# An antibody Fv against a fumarase C C-terminal domain

The binder covers a helix and its flanking loops on a bacterial fumarase C C-terminal domain-containing protein. This surface combines exposed isoleucines, charged side chains and loop backbone available for hydrogen bonding. Every structure and outcome here is a computed prediction, and none comes from an assay.

Target sequence: MGLEARKDNIKRHLEDSLMTVTALTPKLGYDRAVQVAMTAFEKNISLREAVIILGLLSAEEFDDAVKFERMLGYKR

Starting Fv: VH: QVQLQQSGPELVKPGASVKISCKASGYNFIDKFINWVKQRPGQGLEWIGRIVAVRDHTNYSEKFKGKATLTADKSSSTAYMHLSSLTSVDSAVYFCARQGTGGGSFNPMDYWGQGTSVTVSS VL: DILLTQSPAILSVSPGERVSLSCRASQSISDKLHWYQQRTNGSPRPLIKYASTLESGIPSRFSGSGSGTDFTLNINSVESEDIADYFCQQSFGMIDTFGAGTKLELK

Computed backbone of the complex, before any changes:
Amino acid sequence: MGLEARKDNIKRHLEDSLMTVTALTPKLGYDRAVQVAMTAFEKNISLREAVIILGLLSAEEFDDAVKFERMLGYKR
Amino acid sequence: QVQLQQSGPELVKPGASVKISCKASGYNFIDKFINWVKQRPGQGLEWIGRIVAVRDHTNYSEKFKGKATLTADKSSSTAYMHLSSLTSVDSAVYFCARQGTGGGSFNPMDYWGQGTSVTVSS
Amino acid sequence: DILLTQSPAILSVSPGERVSLSCRASQSISDKLHWYQQRTNGSPRPLIKYASTLESGIPSRFSGSGSGTDFTLNINSVESEDIADYFCQQSFGMIDTFGAGTKLELK
């Protein structure tokens, strides 16, 4: 596995975080959305869990934000 | 219907420990915090700390670090507070209270347990 | 920790009077201030959230105001059932605190 497999895993996490930051930014602003992503990474927890422990969103608000982003679709 | 049901009264000797439970029902337990609040007879409310069953993430009042330990059990939807090395100043009613998050902050404590009386006597 | 100072400590009133209870924070807490009522031998119940929003089921004679450091709970016309202790609580940041409370009694 080595270092190259770790880089691939880190890249996937960053890409997933970018999607979530986009979904959360209307509710939280960019700086707080990034804080959520960094907290989830540092603590090895889900983004949903991170918004709750930071006291930023309800579970329902998170789920709605992510669902709304999916409804807008992917540009690709 | 949201309910928080606490364990019954405790009468203990100085130096002992006690573990108080708070069983939650009527909502998804892992989605909201449980706070613990102390009230000595005839006195106000003191915030001890809170826990959410997300890897048992906690926040503690500095005053209660080393005195109180908060844990949670997802499978039984129950939060616990362990109080150690009890003395007379620990005699109080202890409440658990649910707290949501949202709108960029922790929300008010919307549902409260009935309280658990702890009496430390020699 | 953010200190909340409530005044007065005890307030004696006649039924029908308007009362104002004060809560002052040691630093700005924006609107993150909540009010609770606790009747004798009861558990606290929320009255006002975020300084001014009335909780569901709370009578309209209760209102709240303020932002930053200075907050007020008003009871427009006190009724006998309003005899209780009133606490403010802040949820600014990760550590909550309560004020020491105001005891409301009838003359």

Numbering runs sequentially along each chain, without an antibody numbering scheme. At the start, heavy-chain CDR-H1 and CDR-H2 cover the helix around target I52 and I53, while CDR-H3 follows the loop from target G55 to S58.

## CDR-H3 and the target loop

The mutant with heavy-chain D31E, F33Y and G104L should bind far less avidly than the starting design. It has no reliable pose. Originally, D31 forms a salt bridge with target R48, F33 lies against target I52 and I53, and G104 shares a backbone hydrogen bond with target L56. No single swap can be blamed.

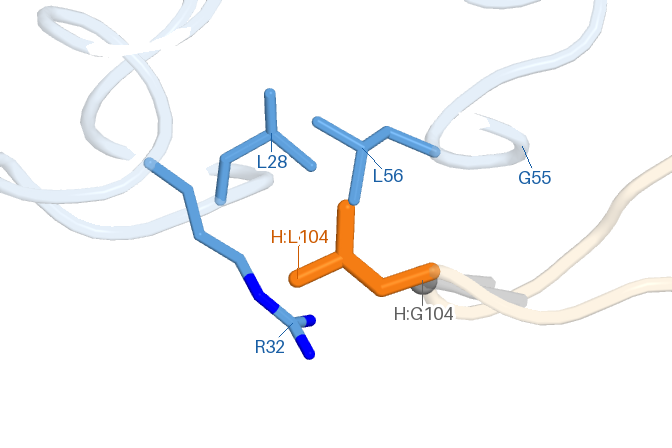
Heavy-chain G104L overlaid on the earlier pose near target L28, R32, G55 and L56, with the old side chain gray, the new one orange and the target blue. Only one of the repeated predictions is pictured each time, with dashes for its possible hydrogen bonds; the discussion ignores those that don't recur across predictions.

Heavy-chain G102F with G104V is predicted to fall far short of the best design so far. No dependable placement emerges. G102 only grazes the target loop and E61, but replacing two glycines may crowd CDR-H3 or restrict its backbone.

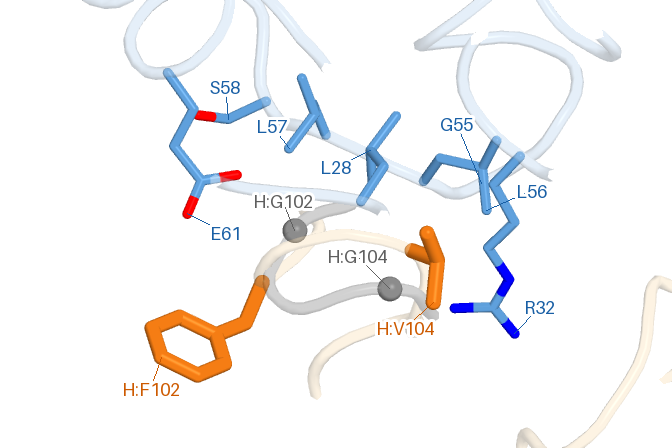
Heavy-chain G102F and G104V overlaid on the earlier pose near target L28, R32, G55 to S58 and E61.

With heavy-chain T101W and F106H, the modelled hold loosens sharply. The pose becomes uncertain. T101 normally hydrogen-bonds to the backbone of target L57 and S58, and F106 rests on target L54 and G55. Tryptophan lacks threonine's hydroxyl and histidine is more polar than phenylalanine, so either could hurt.

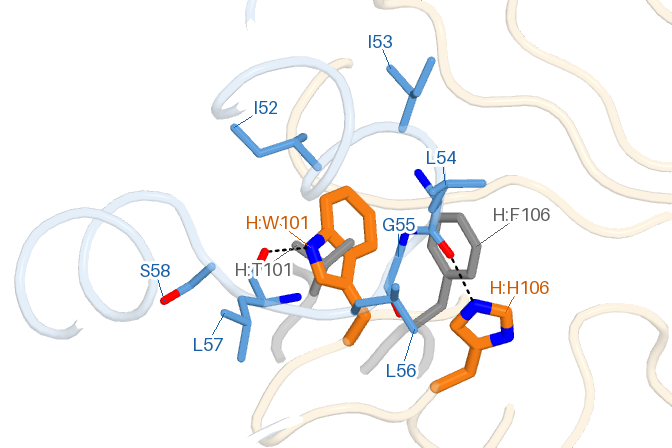
Heavy-chain T101W and F106H beside target I52 to S58.

According to the model, heavy-chain D31N, R55K and F106V together likely diminish binding greatly. The mutant finds no convincing position. Asparagine cannot keep the salt bridge to target R48, lysine may miss arginine's hydrogen bond to the target N44 backbone, and valine offers less surface than phenylalanine.

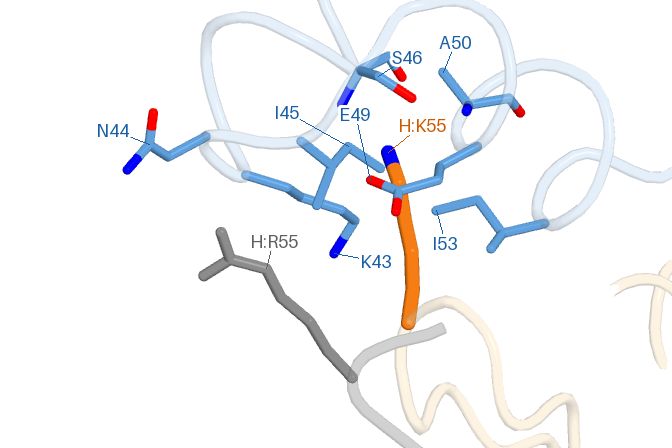
Heavy-chain R55K overlaid on the earlier pose near target K43 to S46, E49, A50 and I53.

## CDR-H2 and the helix face

Carrying heavy-chain V54I, the binder forms a much stronger predicted interaction than the best design so far. Valine touches target E49 and I53; isoleucine keeps both and also reaches I45 and I52. The extra carbon probably fills out this largely hydrophobic patch. Elsewhere, the heavy-chain G103 backbone gains a hydrogen bond to target E61. V54I is carried forward.

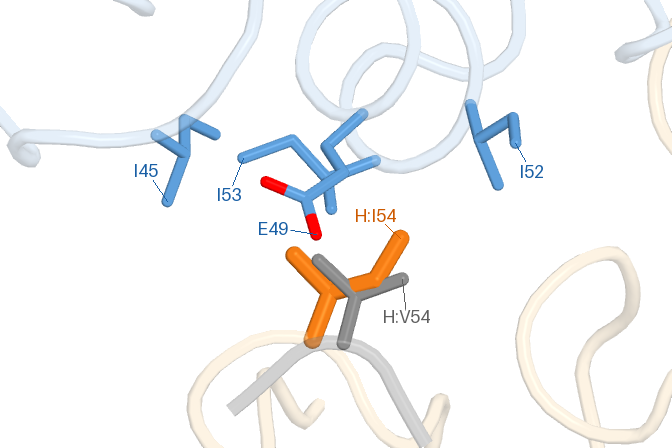
Heavy-chain V54I among target I45, E49, I52 and I53.

The mutant with heavy-chain I54L, G104A and F106V should bind far less avidly than the best design so far. Its placement is unresolved. Leucine branches differently and may fit the isoleucine patch poorly, but the two CDR-H3 swaps prevent a clean comparison.

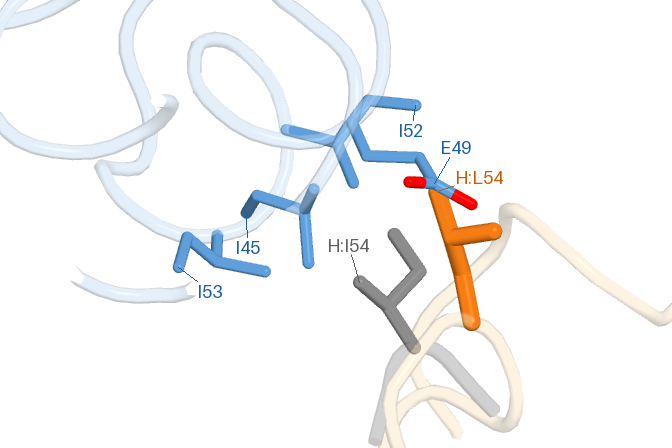
Heavy-chain I54L overlaid on the earlier pose near target I45, E49, I52 and I53.

## Loop backbone and nearby side chains

Heavy-chain G102A is predicted to underperform the best design so far. Glycine skims target L56 to S58 and E61, while alanine brushes only E61. Backbone hydrogen bonds also disappear between heavy-chain T101 and target S58, and between heavy-chain S105 and target G55. Even a methyl group seems to disturb the pairing of these loops.

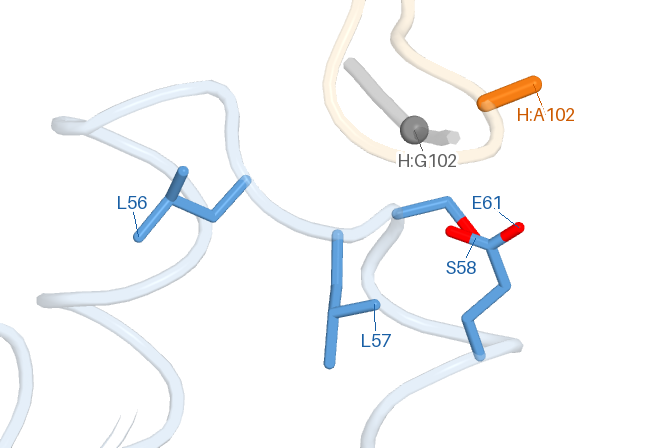
Heavy-chain G102A beside target L56, L57, S58 and E61.

With heavy-chain F33N and F106Q, the computed hold slackens greatly. No trustworthy pose remains. Both swaps put polar amides where rings covered target I52 and I53 or L54 and G55, plausibly giving up hydrophobic burial at both sites.

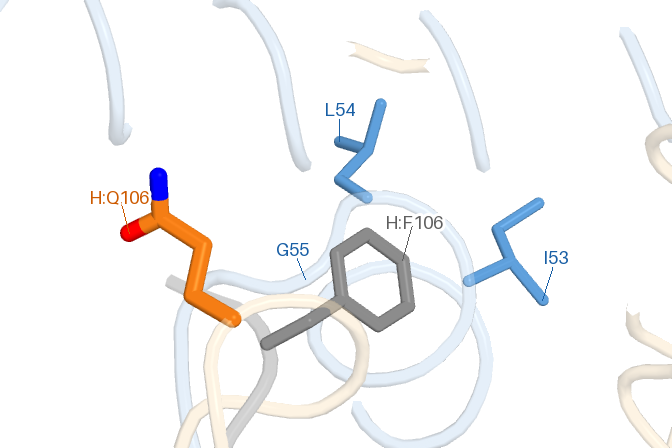
Heavy-chain F106Q overlaid on the earlier pose near target I53, L54 and G55.

The model suggests that heavy-chain D31Q, I54Y and S105Q severely diminish binding. The complex is not placed reliably. Q31 lacks the charge that pairs with target R48, Y54 may overfill the isoleucine patch, and Q105 could disturb the backbone bond to target G55. Their shares cannot be separated.

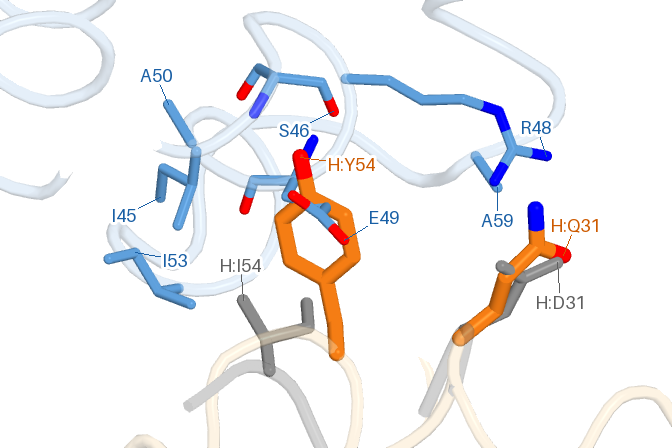
Heavy-chain I54Y and D31Q overlaid on the earlier pose near target I45, R48, E49, I53 and A59.

Carrying heavy-chain N28D and H57Y plus light-chain E55L, the binder makes a weaker predicted interaction than the best design so far. Y57 lies against target I53 as histidine does, and the other two positions make no lasting contact before or after. The contacts do not explain the decline.

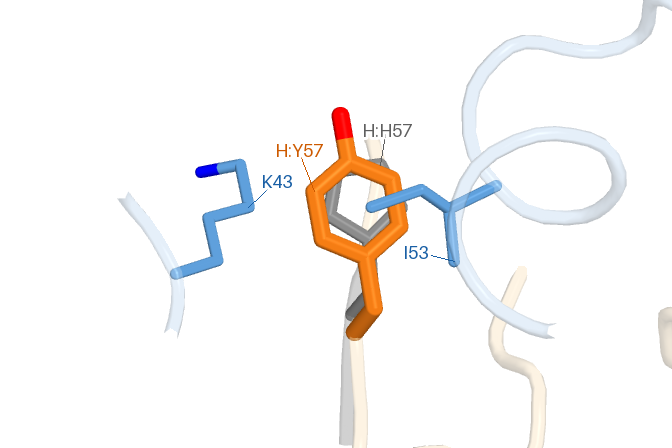
Heavy-chain H57Y beside target K43 and I53.

The heavy-chain F106L mutant should bind less avidly than the best design so far. Phenylalanine covers target L54 and G55, whereas leucine just grazes G55. Heavy-chain T101 gains a hydrogen bond to the target S58 backbone, but heavy-chain S105 loses its bond to G55. The ring's broad, flat face appears to matter beyond hydrophobicity alone.

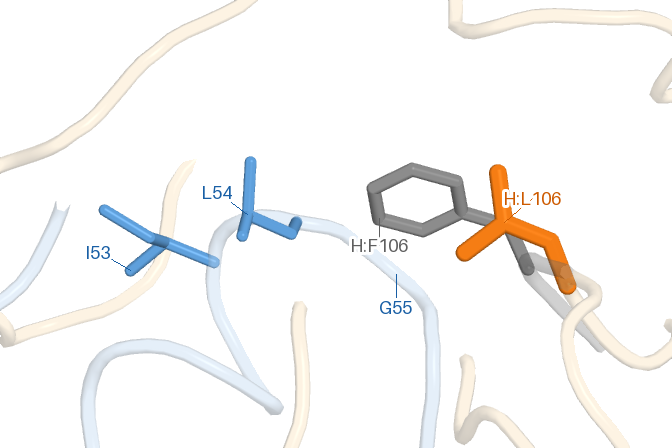
Heavy-chain F106L beside target I53, L54 and G55.

## The rim of the interface

Heavy-chain R55G is predicted to trail the best design so far. Arginine hydrogen-bonds to the target N44 backbone and lies along I45, while glycine keeps no steady contact. The long side chain probably contributes through both its polar tip and its aliphatic stem.

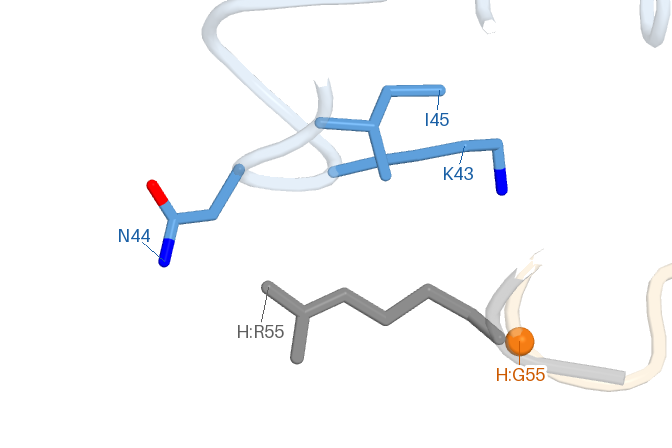
Heavy-chain R55G beside target K43, N44 and I45.

With heavy-chain D31E and P108A, the modelled hold tightens. Glutamate retains aspartate's salt bridge to target R48 and its contact with A59, and position 108 has no steady contact either way. Longer reach or a more flexible CDR-H3 could help, but the contacts do not settle why. Both swaps are kept.

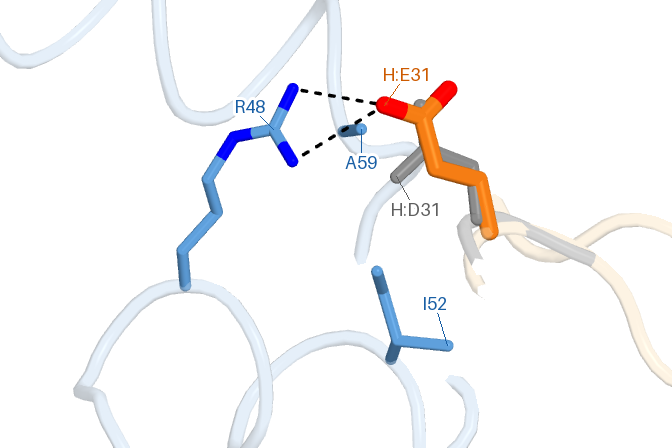
Heavy-chain D31E beside target R48, I52 and A59.

In the model, heavy-chain I30T and G104L with light-chain S30E likely enhance binding. L104 preserves the backbone bond to target L56 and adds packing against target L28 and R32. Neither position 30 makes steady contact, so leucine is the plausible contributor, though it is not tested alone. All three swaps are kept. D31E and G104L also appear in the first mutant, which points suspicion at F33Y there, although the backgrounds differ.

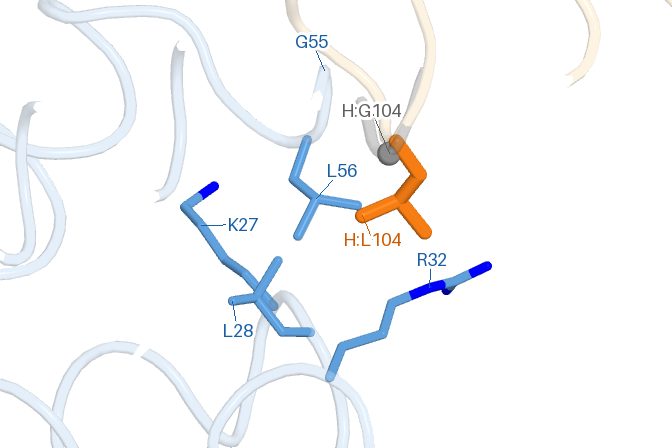
Heavy-chain G104L among target K27, L28, R32, G55 and L56.

## CDR-H3 beside target S58

Carrying heavy-chain G102I, the binder has a far weaker predicted interaction than the best design so far. It loses any well-defined pose. Glycine sits close to target L56 to S58 and E61, and the alanine, phenylalanine and isoleucine mutants all fit the inference that this turn tolerates side chains poorly.

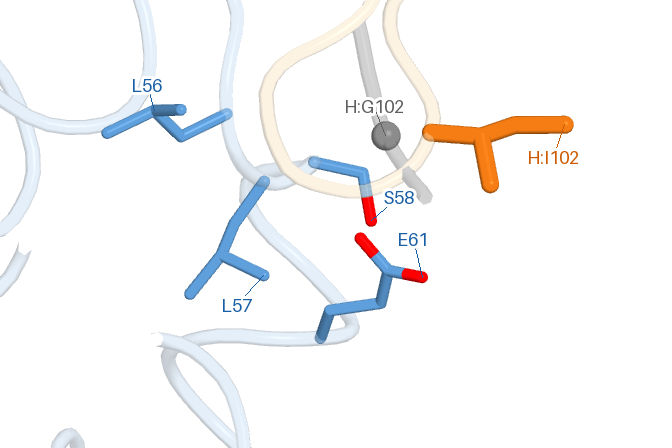
Heavy-chain G102I overlaid on the earlier pose near target L56, L57, S58 and E61.

The heavy-chain T101F mutant should bind much less avidly than the best design so far. The model cannot place it with confidence. Threonine nestles against target G55 and bonds to the L57 and S58 backbone. Phenylalanine, like tryptophan earlier, removes the hydroxyl and probably adds too much bulk.

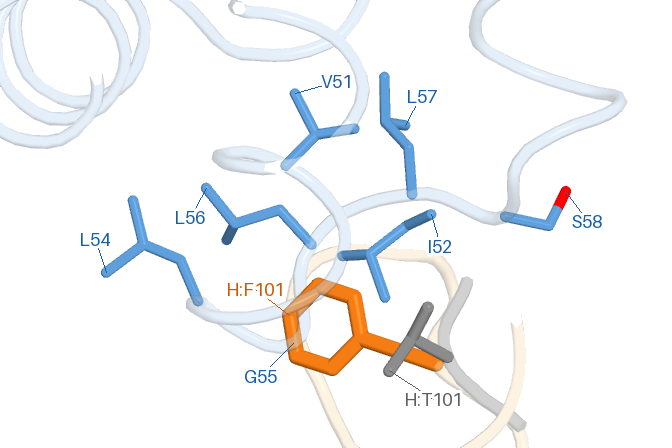
Heavy-chain T101F overlaid on the earlier pose near target V51, I52 and L54 to S58.

Heavy-chain F33K with G103Y is predicted to fall far below the best design so far. No credible pose results. Lysine brings charge to the site on target I52 and I53, and tyrosine may distort the backbone that bonds to target E61. Either could be responsible.

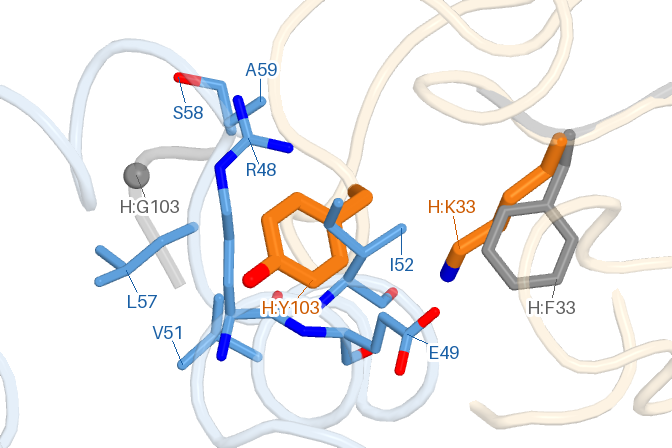
Heavy-chain F33K and G103Y overlaid on the earlier pose near target R48, E49, I52 and L57 to A59.

## What the target wants

The best design overall carries heavy-chain I30T, D31E, V54I, G104L and P108A, plus light-chain S30E. It is predicted to bind far better than the start, with a confidently modelled interface.

Final Fv: VH: QVQLQQSGPELVKPGASVKISCKASGYNFTEKFINWVKQRPGQGLEWIGRIVAIRDHTNYSEKFKGKATLTADKSSSTAYMHLSSLTSVDSAVYFCARQGTGGLSFNAMDYWGQGTSVTVSS VL: DILLTQSPAILSVSPGERVSLSCRASQSIEDKLHWYQQRTNGSPRPLIKYASTLESGIPSRFSGSGSGTDFTLNINSVESEDIADYFCQQSFGMIDTFGAGTKLELK

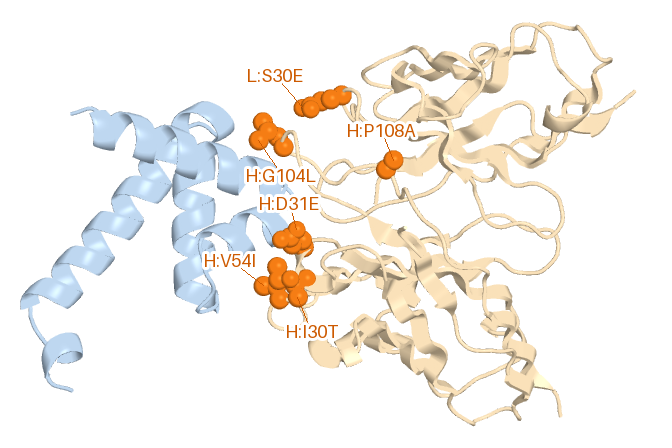
The final complex, with the target pale blue, the binder pale orange and side chains that differ from the start as orange spheres.

On the helix face, the predictions favor heavy-chain I54 against target I45, E49, I52 and I53, supported by heavy-chain F33 and H57. At the rim, they favor an acid at heavy-chain 31 for target R48 and arginine at heavy-chain 55 for target N44 and I45.

Along the target loop, they favor close backbone pairing from CDR-H3: a small hydroxyl-bearing residue at 101, glycine at 102, and G103 and S105 left in place. Leucine suits heavy-chain 104, where it reaches target L28 and R32. Heavy-chain F106 supplies a ring over target L54 and G55, with light-chain M94 also touching L54.

The predictions argue against a ring at heavy-chain 101, added side chains at 102, and trimming R55 or F106. Polar replacements for heavy-chain F33 and neutral ones at heavy-chain 31 also look unfavorable, though that evidence comes only from combined swaps.